# Fitting a nanobody to SSP2038

The starting design is a 120-residue nanobody that lies against strands, loops and a helix of its target, the UPF0178 protein SSP2038 from Staphylococcus saprophyticus. All structures and binding effects here are model predictions, not experimental findings.

Target: MTQVIIDGDACPVTNSIIELTKGTGIFVTVVRSFSHFSTVIQPEHVNIIYVDDGPDAVDYRIVKLVHSDDLVVTQDYGLASLLLNKAKIVMHHKGFIYNQENINTLLEQRHASAQFRKSGGRTKGPAAFTEEDVSKFESIFSNLIHKYFLETED

Starting binder: QVQLQESGGGLVQPGGSLRLSCAASGLDDDDIQLSWYRQAPGKERELVATTLFDRPLEQYADSVKGRFTISRDNAKNTVSLQMNSLKPEDTAVYYCNLQEYSRSRFSRYWGQGTQVTVSS

Co-folded model of the target and the binder:
């Protein structure tokens, strides 16, 4: 059984994932802190898991939940680094896939930016998430689930 | 295999109280999440309250906050919903839901529902 795990506190593509997986046999698990509690009912293939608001509670739960045939969506480079040898695919909501080649660069860039800001420098924050970003994610995600999760029986 | 048994529904006047119970059996994982849902006639099912089985963390829908209290009895594997100051809009079938997540896979269980009717 194939599942998609979403780091759900700051994921702008959760609804896209839910719609693209509906009717496919793929389950979606959204891990979300209690501060983001919602009464909105999700389709039968979607499970919401709530965790404490602690700084690492979502990450810890995802590491516990993940299996080697799962796809994980997260913007947290540290969590993504931990998951590279545990999940089948680790993906950012911007549509890129984490791998050994890019993860160290991403972590080094994050560290360098944080040190630069401590010294009084300024860095550009993330660009706003656009409809083009959503379409890019949806295209890449659809191709991934079709290639790796729906046709692996062949 | 987890099984859920609900009880405690009934007819009550506005302003009255009811206590729903959900007995769970077959639990083998500490990472469980228990919730109460309700569904009024002609409406979609809605989440009412949720708790973690092994922790004192609870959240409620805004429409019931301050009136409903979810509680657990771990020795009896029972989850309860104390419903006070009941209103006609609380009339619904109430469902217990248990989600059990382990390294094996996600499992979700529903009770059969218990009717709550608030009417003068």
């Amino acid at each position: 059984m194939t599942q998609v795990i979403i780091d759900g506190d700051a994921c702008p593509v959760t609804n896209s994932i839910i719609e693209l997986t509906k009717g496919t046999g793929i389950f979606v698990t959204v891990v979300r802190s209690f501060s983001h509690f919602s009464t909105v009912i999700q389709p039968e293939h979607v499970n919401i898991i709530y965790v404490d608001d602690g700084p690492d509670a979502v990450d810890y739960r995802i590491v516990k939940l993940v299996h080697s045939d799962d796809l994980v969506v997260t913007q947290d480079y540290g969590l993504a680094s931990l998951l590279l040898n545990k999940a089948k695919i680790v993906m950012h909501h911007k549509g890129f896939i984490y791998n050994q080649e890019n993860i160290n660069t991403l972590l080094e860039q994050r560290h360098a930016s944080a040190q630069f800001r401590k010294s009084g420098g300024r860095t550009k924050g993330p660009a706003a998430f656009t409809e083009e970003d959503v379409s890019k994610f949806e295209s890449i995600f659809s191709n991934l689930i079709h290639k790796y999760f729906l046709e692996t029986e062949d | 295999q987890v099984q859920l048994q609900e009880s405690g529904g009934g007819l009550v006047q506005p302003g009255g109280s009811l206590r729903l119970s959900c007995a769970a059996s077959g639990l083998d994982d500490d990472d469980i999440q228990l919730s109460w849902y309700r569904q009024a006639p002609g409406k979609e099912r809605e989440l009412v309250a949720t708790t973690l089985f092994d922790r004192p963390l609870e959240q409620y829908a805004d429409s019931v906050k301050g009136r409903f209290t979810i509680s657990r009895d771990n020795a009896k594997n029972t989850v309860s919903l104390q419903m006070n100051s009941l209103k006609p809009e609380d009339t619904a079938v109430y469902y217990c839901n248990l989600q059990e997540y382990s390294r094996s896979r996600f499992s979700r269980y529903w009770g059969q529902g218990t009717q709550v009717t608030v009417s003068s």

Residues are numbered sequentially along each chain, not by an antibody scheme. In the binder's first variable loop, CDR1, Asp31 forms salt bridges with target Arg61 and Lys64, while Gln33 hydrogen-bonds to the target backbone at Ile48 and Tyr50. CDR2 covers target Phe34 and Phe37, and CDR3 spans the strand around target Asn47 and Ile49. Each mutant is compared with its parent, the best design so far, and replaces it only by improving on it.

## F106V

Phe106 in CDR3, which rests against target Asn47, becomes valine. All told, the mutant is predicted to bind more strongly, and it becomes the parent. Valine keeps the contact, suggesting that a compact side chain fits here more easily than a ring.

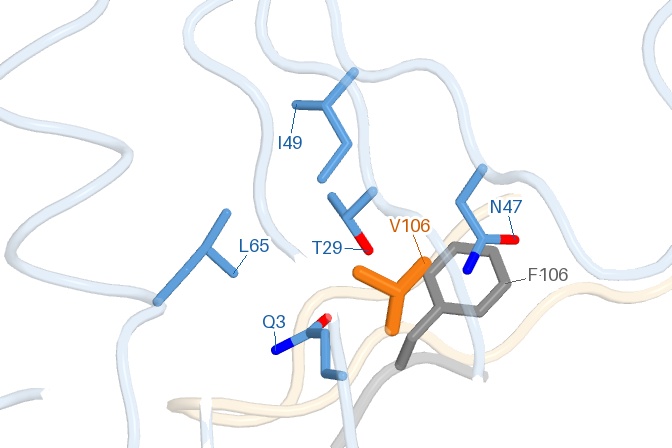
F106V beside target Asn47 and Ile49, with the old side chain gray, the new one orange and target residues blue. Throughout, dashed lines are the polar contacts of just the one model drawn; the text counts only contacts that most of the models share.

## Y101I

The binder is altered at Tyr101, which touches target Ile49, to carry isoleucine. Its modelled grip stays about the same, so tyrosine remains. Isoleucine also reaches Ile49, apparently supplying comparable hydrophobic contact.

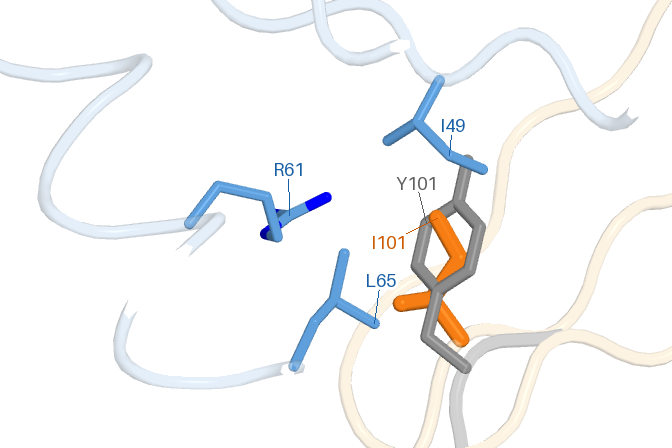
Y101I with target Ile49, Arg61 and Leu65.

## D31S, L52R and Y101R

These changes replace binder Asp31, paired with target Arg61 and Lys64, and binder Leu52 and Tyr101, which touch target Phe34 and Ile49 respectively. The predicted verdict is much worse binding, and no reliable pose emerges. Removing an acid and putting charges against hydrophobic surfaces could both hurt, but the effects cannot be separated.

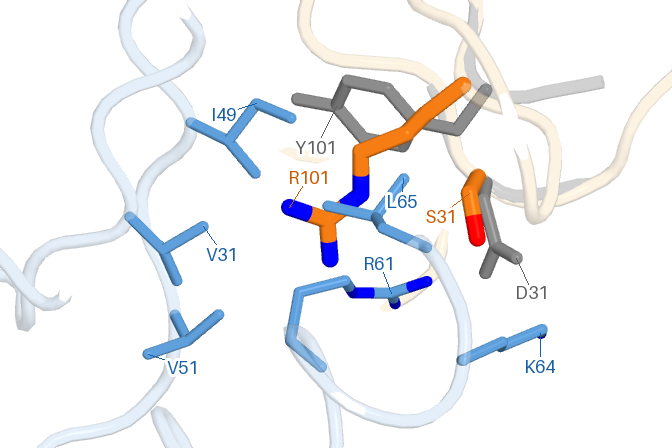
Y101R and D31S, laid onto the parent's pose, with target Ile49, Arg61 and Lys64.

## S104G

Ser104 in CDR3, grazing target Gln3, Lys64, Leu65 and His67, becomes glycine. Overall, the mutant is expected to bind more weakly. Glycine no longer brushes Lys64, and binder Tyr101 trades target Ile49 for Lys64. Added flexibility may let the loop settle less favorably.

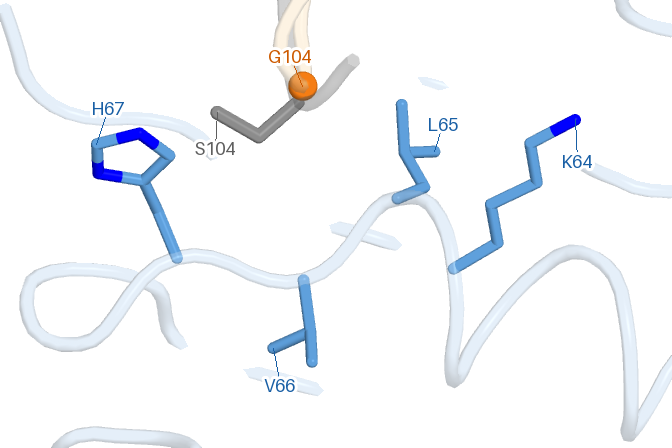
S104G with target Lys64, Leu65 and His67.

## R55Y

Tyrosine replaces Arg55 in CDR2, which only skims target Asp52. The predicted grip loosens greatly, and the binder cannot be placed with confidence. A rigid ring may be hard to accommodate here, though no contacts are available to confirm this.

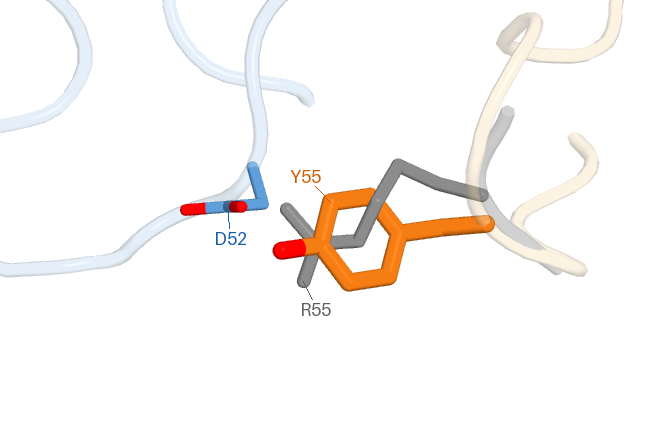
R55Y with target Asp52.

## L52S

Binder Leu52, lying against target Phe34, becomes serine. The computed verdict is worse binding. Serine still meets Phe34, but binder Phe53 gains contacts with target Ile49 and Tyr50 while binder Tyr101 loses Ile49. A small polar group probably covers the Phe34 ring poorly.

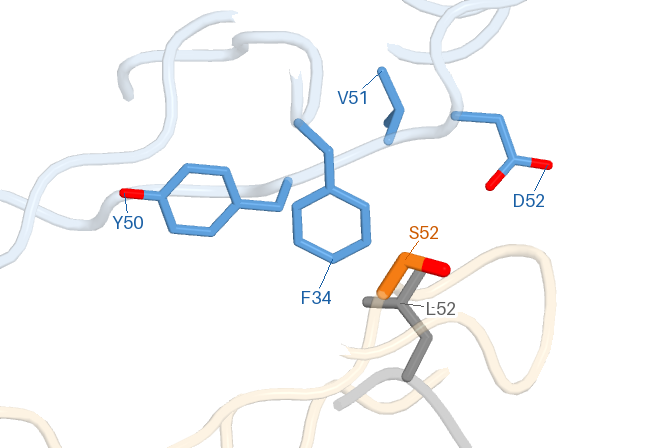
L52S with target Phe34 and Tyr50.

## R108K

Lysine replaces binder Arg108, which forms a salt bridge with target Glu44 and hydrogen-bonds to target Asn47 and the backbone of Glu44 and Val46. On balance, the mutant is predicted to bind more strongly, and it is carried forward. Lysine keeps the hydrogen bonds and nestles against Asn47, without the salt bridge in this pose. Its slimmer tip may fit better.

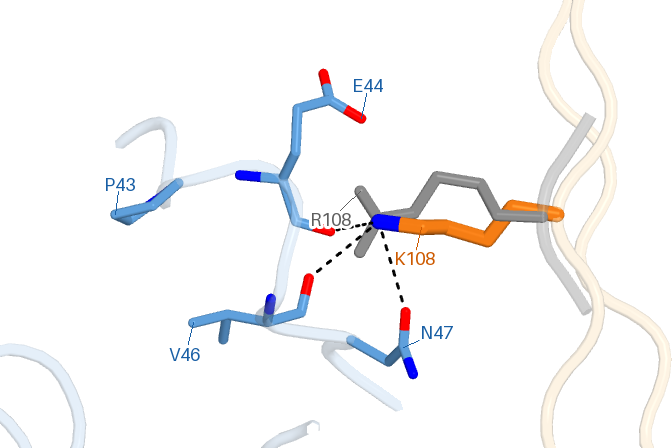
R108K with target Glu44, Val46 and Asn47.

## R103D

Aspartate replaces Arg103 in CDR3, which just brushes target Lys64. The modelled grip loosens. Aspartate finds no steady partner, while binder Ser104 gains hydrogen bonds to the target backbone at Leu65 and Val66. These contacts do not explain the loss.

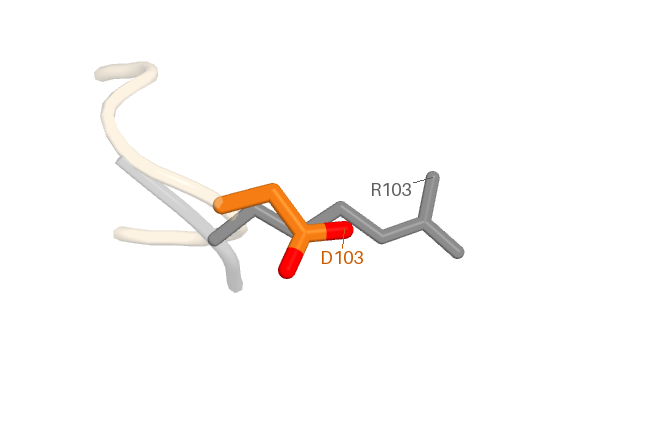
R103D, with no target residue near enough to draw.

## L52V

Binder Leu52, against target Phe34, now becomes valine. The predicted verdict is improved binding, and the change is kept. Valine preserves the contact. Taken with the serine mutant, this suggests that a smaller side chain helps provided it stays hydrophobic.

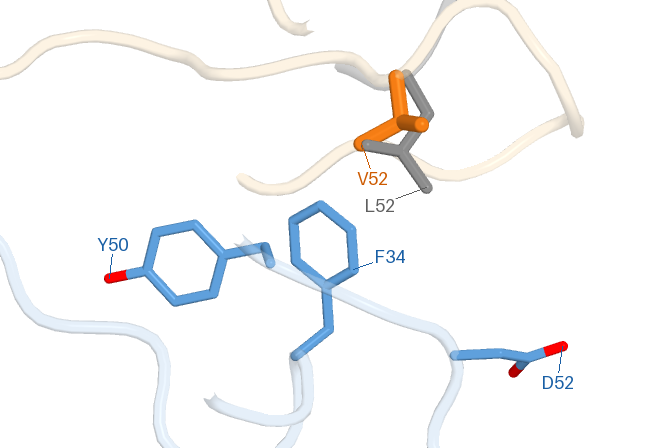
L52V with target Phe34, Tyr50 and Asp52.

## Y101I with Val52 and Lys108

Isoleucine again replaces binder Tyr101, which in this parent touches both target Ile49 and Arg61. All told, the mutant is predicted to bind more weakly. Both contacts persist, but the ring may suit arginine's flat, charged group better, which could explain why the same change was neutral earlier.

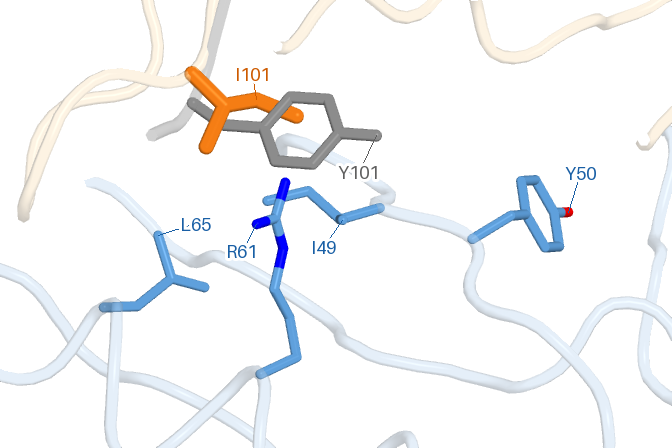
Y101I with target Ile49, Tyr50 and Arg61.

## V52L, L57Y and S102R

The binder is altered at Val52, touching target Phe34; Leu57, touching target Phe34 and Asp52; and Ser102, grazing target Arg61 and Lys64. Its computed grip loosens sharply. Leu52 and Tyr57 keep those partners, Arg102 has no steady one, and binder Tyr101, Val106 and Lys108 lose contacts. Undoing L52V probably contributes, but no change is isolated.

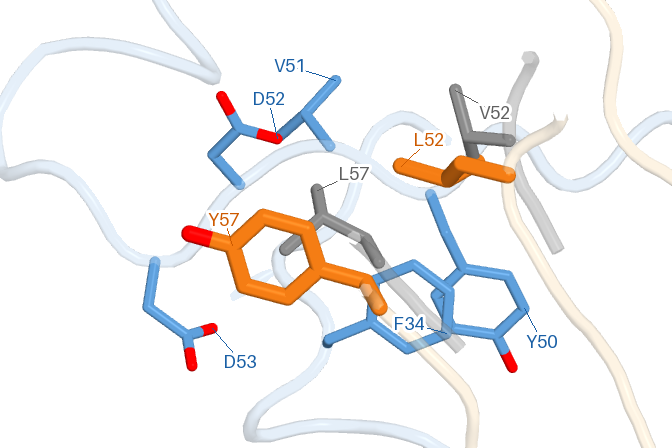
L57Y and V52L with target Phe34 and Asp52.

## L57I, Y101L and V106L

Binder Leu57 touches target Phe34 and Asp52, binder Tyr101 target Ile49 and Arg61, and binder Val106 target Asn47 and Ile49. With all three changed, the predicted verdict is far worse binding. Those contacts survive and Leu106 adds target Thr29, while binder Thr50 loses Phe34. Poorer shape matching is plausible, though the contacts do not explain so large a loss.

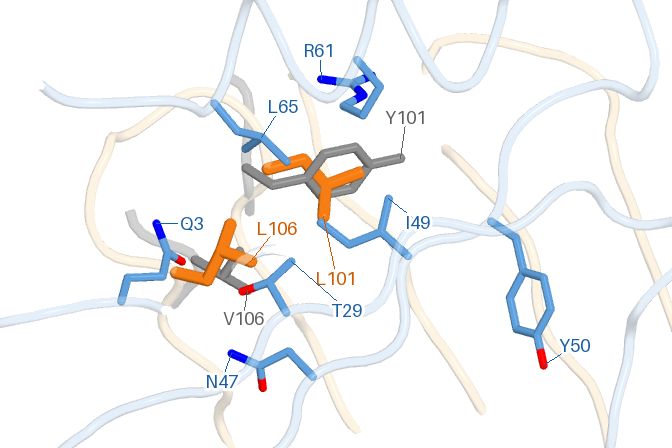
V106L and Y101L with target Thr29, Asn47, Ile49 and Arg61.

## P56G, Q99L and R103V

Binder Pro56 has no lasting contact, Gln99 hydrogen-bonds to the backbone of target Ile48, and Arg103 skims target Lys64 and Leu65. Together, their replacements are predicted to strengthen binding, and all pass to the parent. Leu99 exchanges the hydrogen bond for contact with target Asn47, while Gly56 and Val103 make no steady contact. Binder Trp110 gains a hydrogen bond to target Glu44, and binder Arg105 meets target His67. CDR3 may sit better, but the credit belongs to the combination.

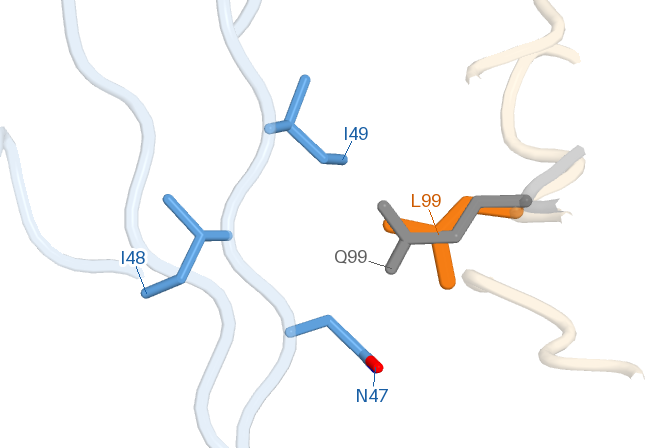
Q99L with target Asn47, Ile48 and Ile49.

## S102A

Alanine replaces binder Ser102, which lightly touches target Lys64. The expected grip is about as it was, and the parent stands. Alanine makes the same glancing contact, so the hydroxyl seems dispensable.

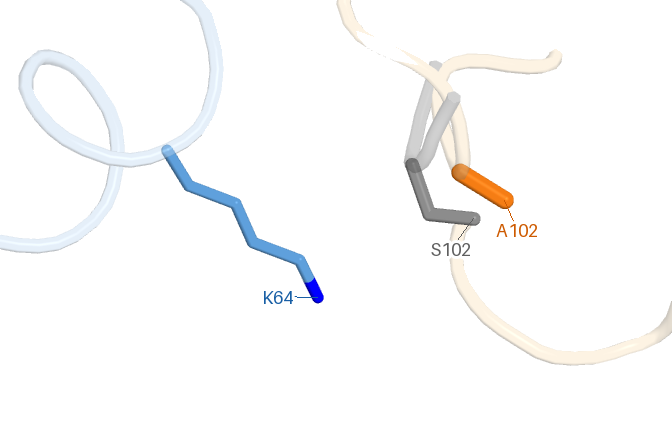
S102A with target Lys64.

## L57M

Binder Leu57, against target Phe34 and Asp52, becomes methionine. The modelled verdict is essentially steady binding, so leucine stays. Methionine keeps both contacts and reaches target Val51, apparently to little net benefit.

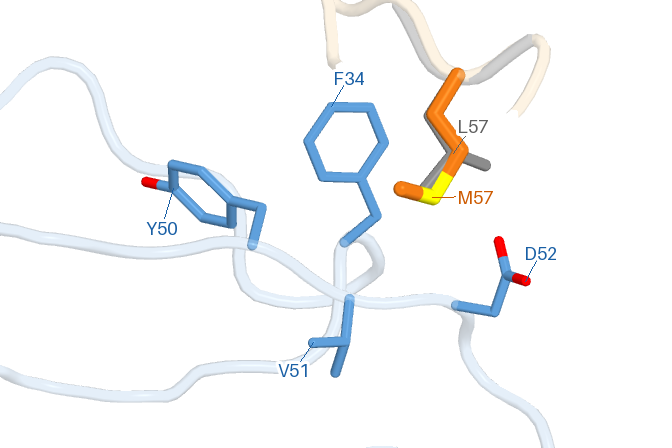
L57M with target Phe34, Val51 and Asp52.

## R55G

Binder Arg55, grazing target Asp52, becomes glycine. Overall, the mutant is predicted to bind much as the parent does, and arginine is retained. Glycine has no steady contact, and binder Arg105 loses its salt bridge to target Asp69. The earlier tyrosine penalty therefore probably reflects the added ring more than the missing arginine.

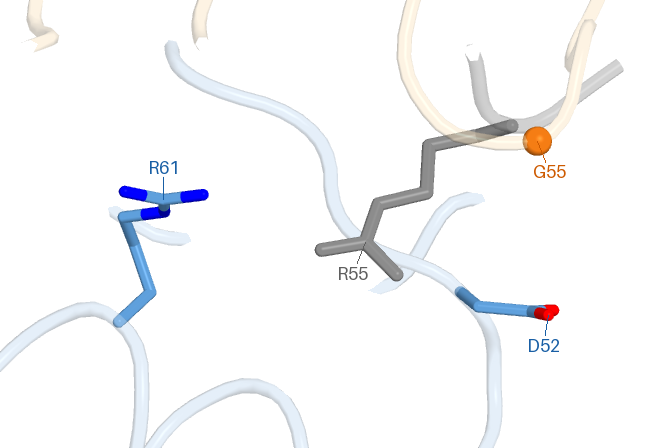
R55G with target Asp52 and Arg61.

## T50L

Leucine replaces binder Thr50, which leans on target Phe37. The predicted grip is little changed, so threonine stays. Leucine also reaches target Phe34 and Tyr50, suggesting that extra contact alone need not help.

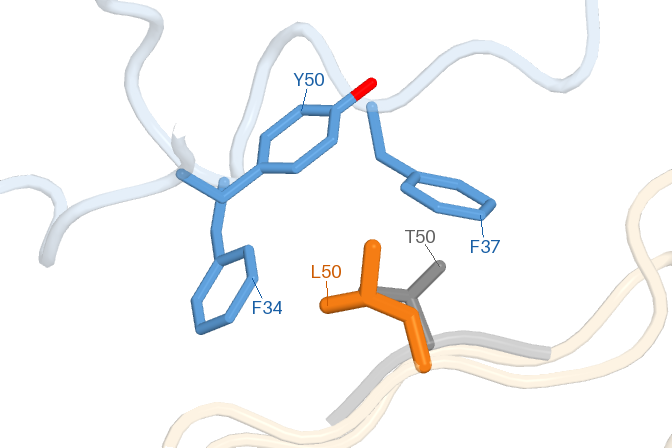
T50L with target Phe34, Phe37 and Tyr50.

## The resulting design

The best design carries L52V, P56G, Q99L, R103V, F106V and R108K. It is predicted to bind far better than the starting design, with a confidently modelled interface.

Final binder: QVQLQESGGGLVQPGGSLRLSCAASGLDDDDIQLSWYRQAPGKERELVATTVFDRGLEQYADSVKGRFTISRDNAKNTVSLQMNSLKPEDTAVYYCNLLEYSVSRVSKYWGQGTQVTVSS

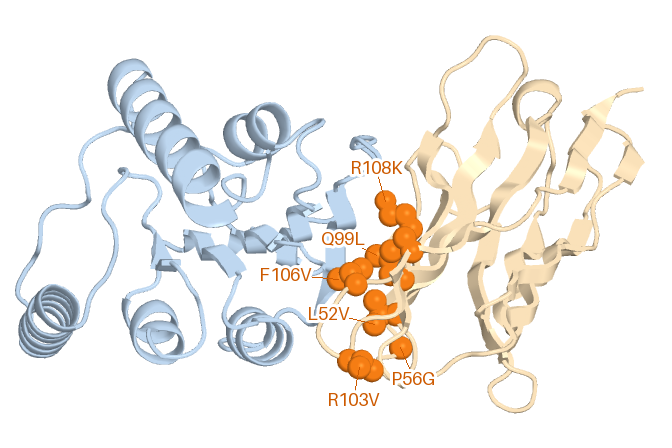
The final complex, with the target pale blue, the binder pale orange and side chains that differ from the start as orange spheres.

## What this target wants

The predictions favor well-fitted hydrophobic side chains on the binder: valine at 52 against target Phe34 and Tyr50, leucine or methionine at 57 against target Phe34, and valine at 106 against target Asn47 and Ile49. They prefer tyrosine's ring at 101, beside target Ile49 and Arg61, and lysine at 108, bonding to target Glu44, Val46 and Asn47. Binder Gly56, Leu99 and Val103 are favored as a set.

Other modelled anchors are not tested singly: acidic binder Asp31 against target Arg61 and Lys64, binder Gln33 bonding to the strand backbone, basic binder Arg105 against target Asp69 and Asp70, and binder Leu47 and Gln59 over target Phe37.

The predictions argue against serine at binder position 52, tyrosine at 55, aspartate at 103 and glycine at 104, and against combining the loss of Asp31 with arginines at 52 and 101. They appear to reward the fit of a side chain more than its reach.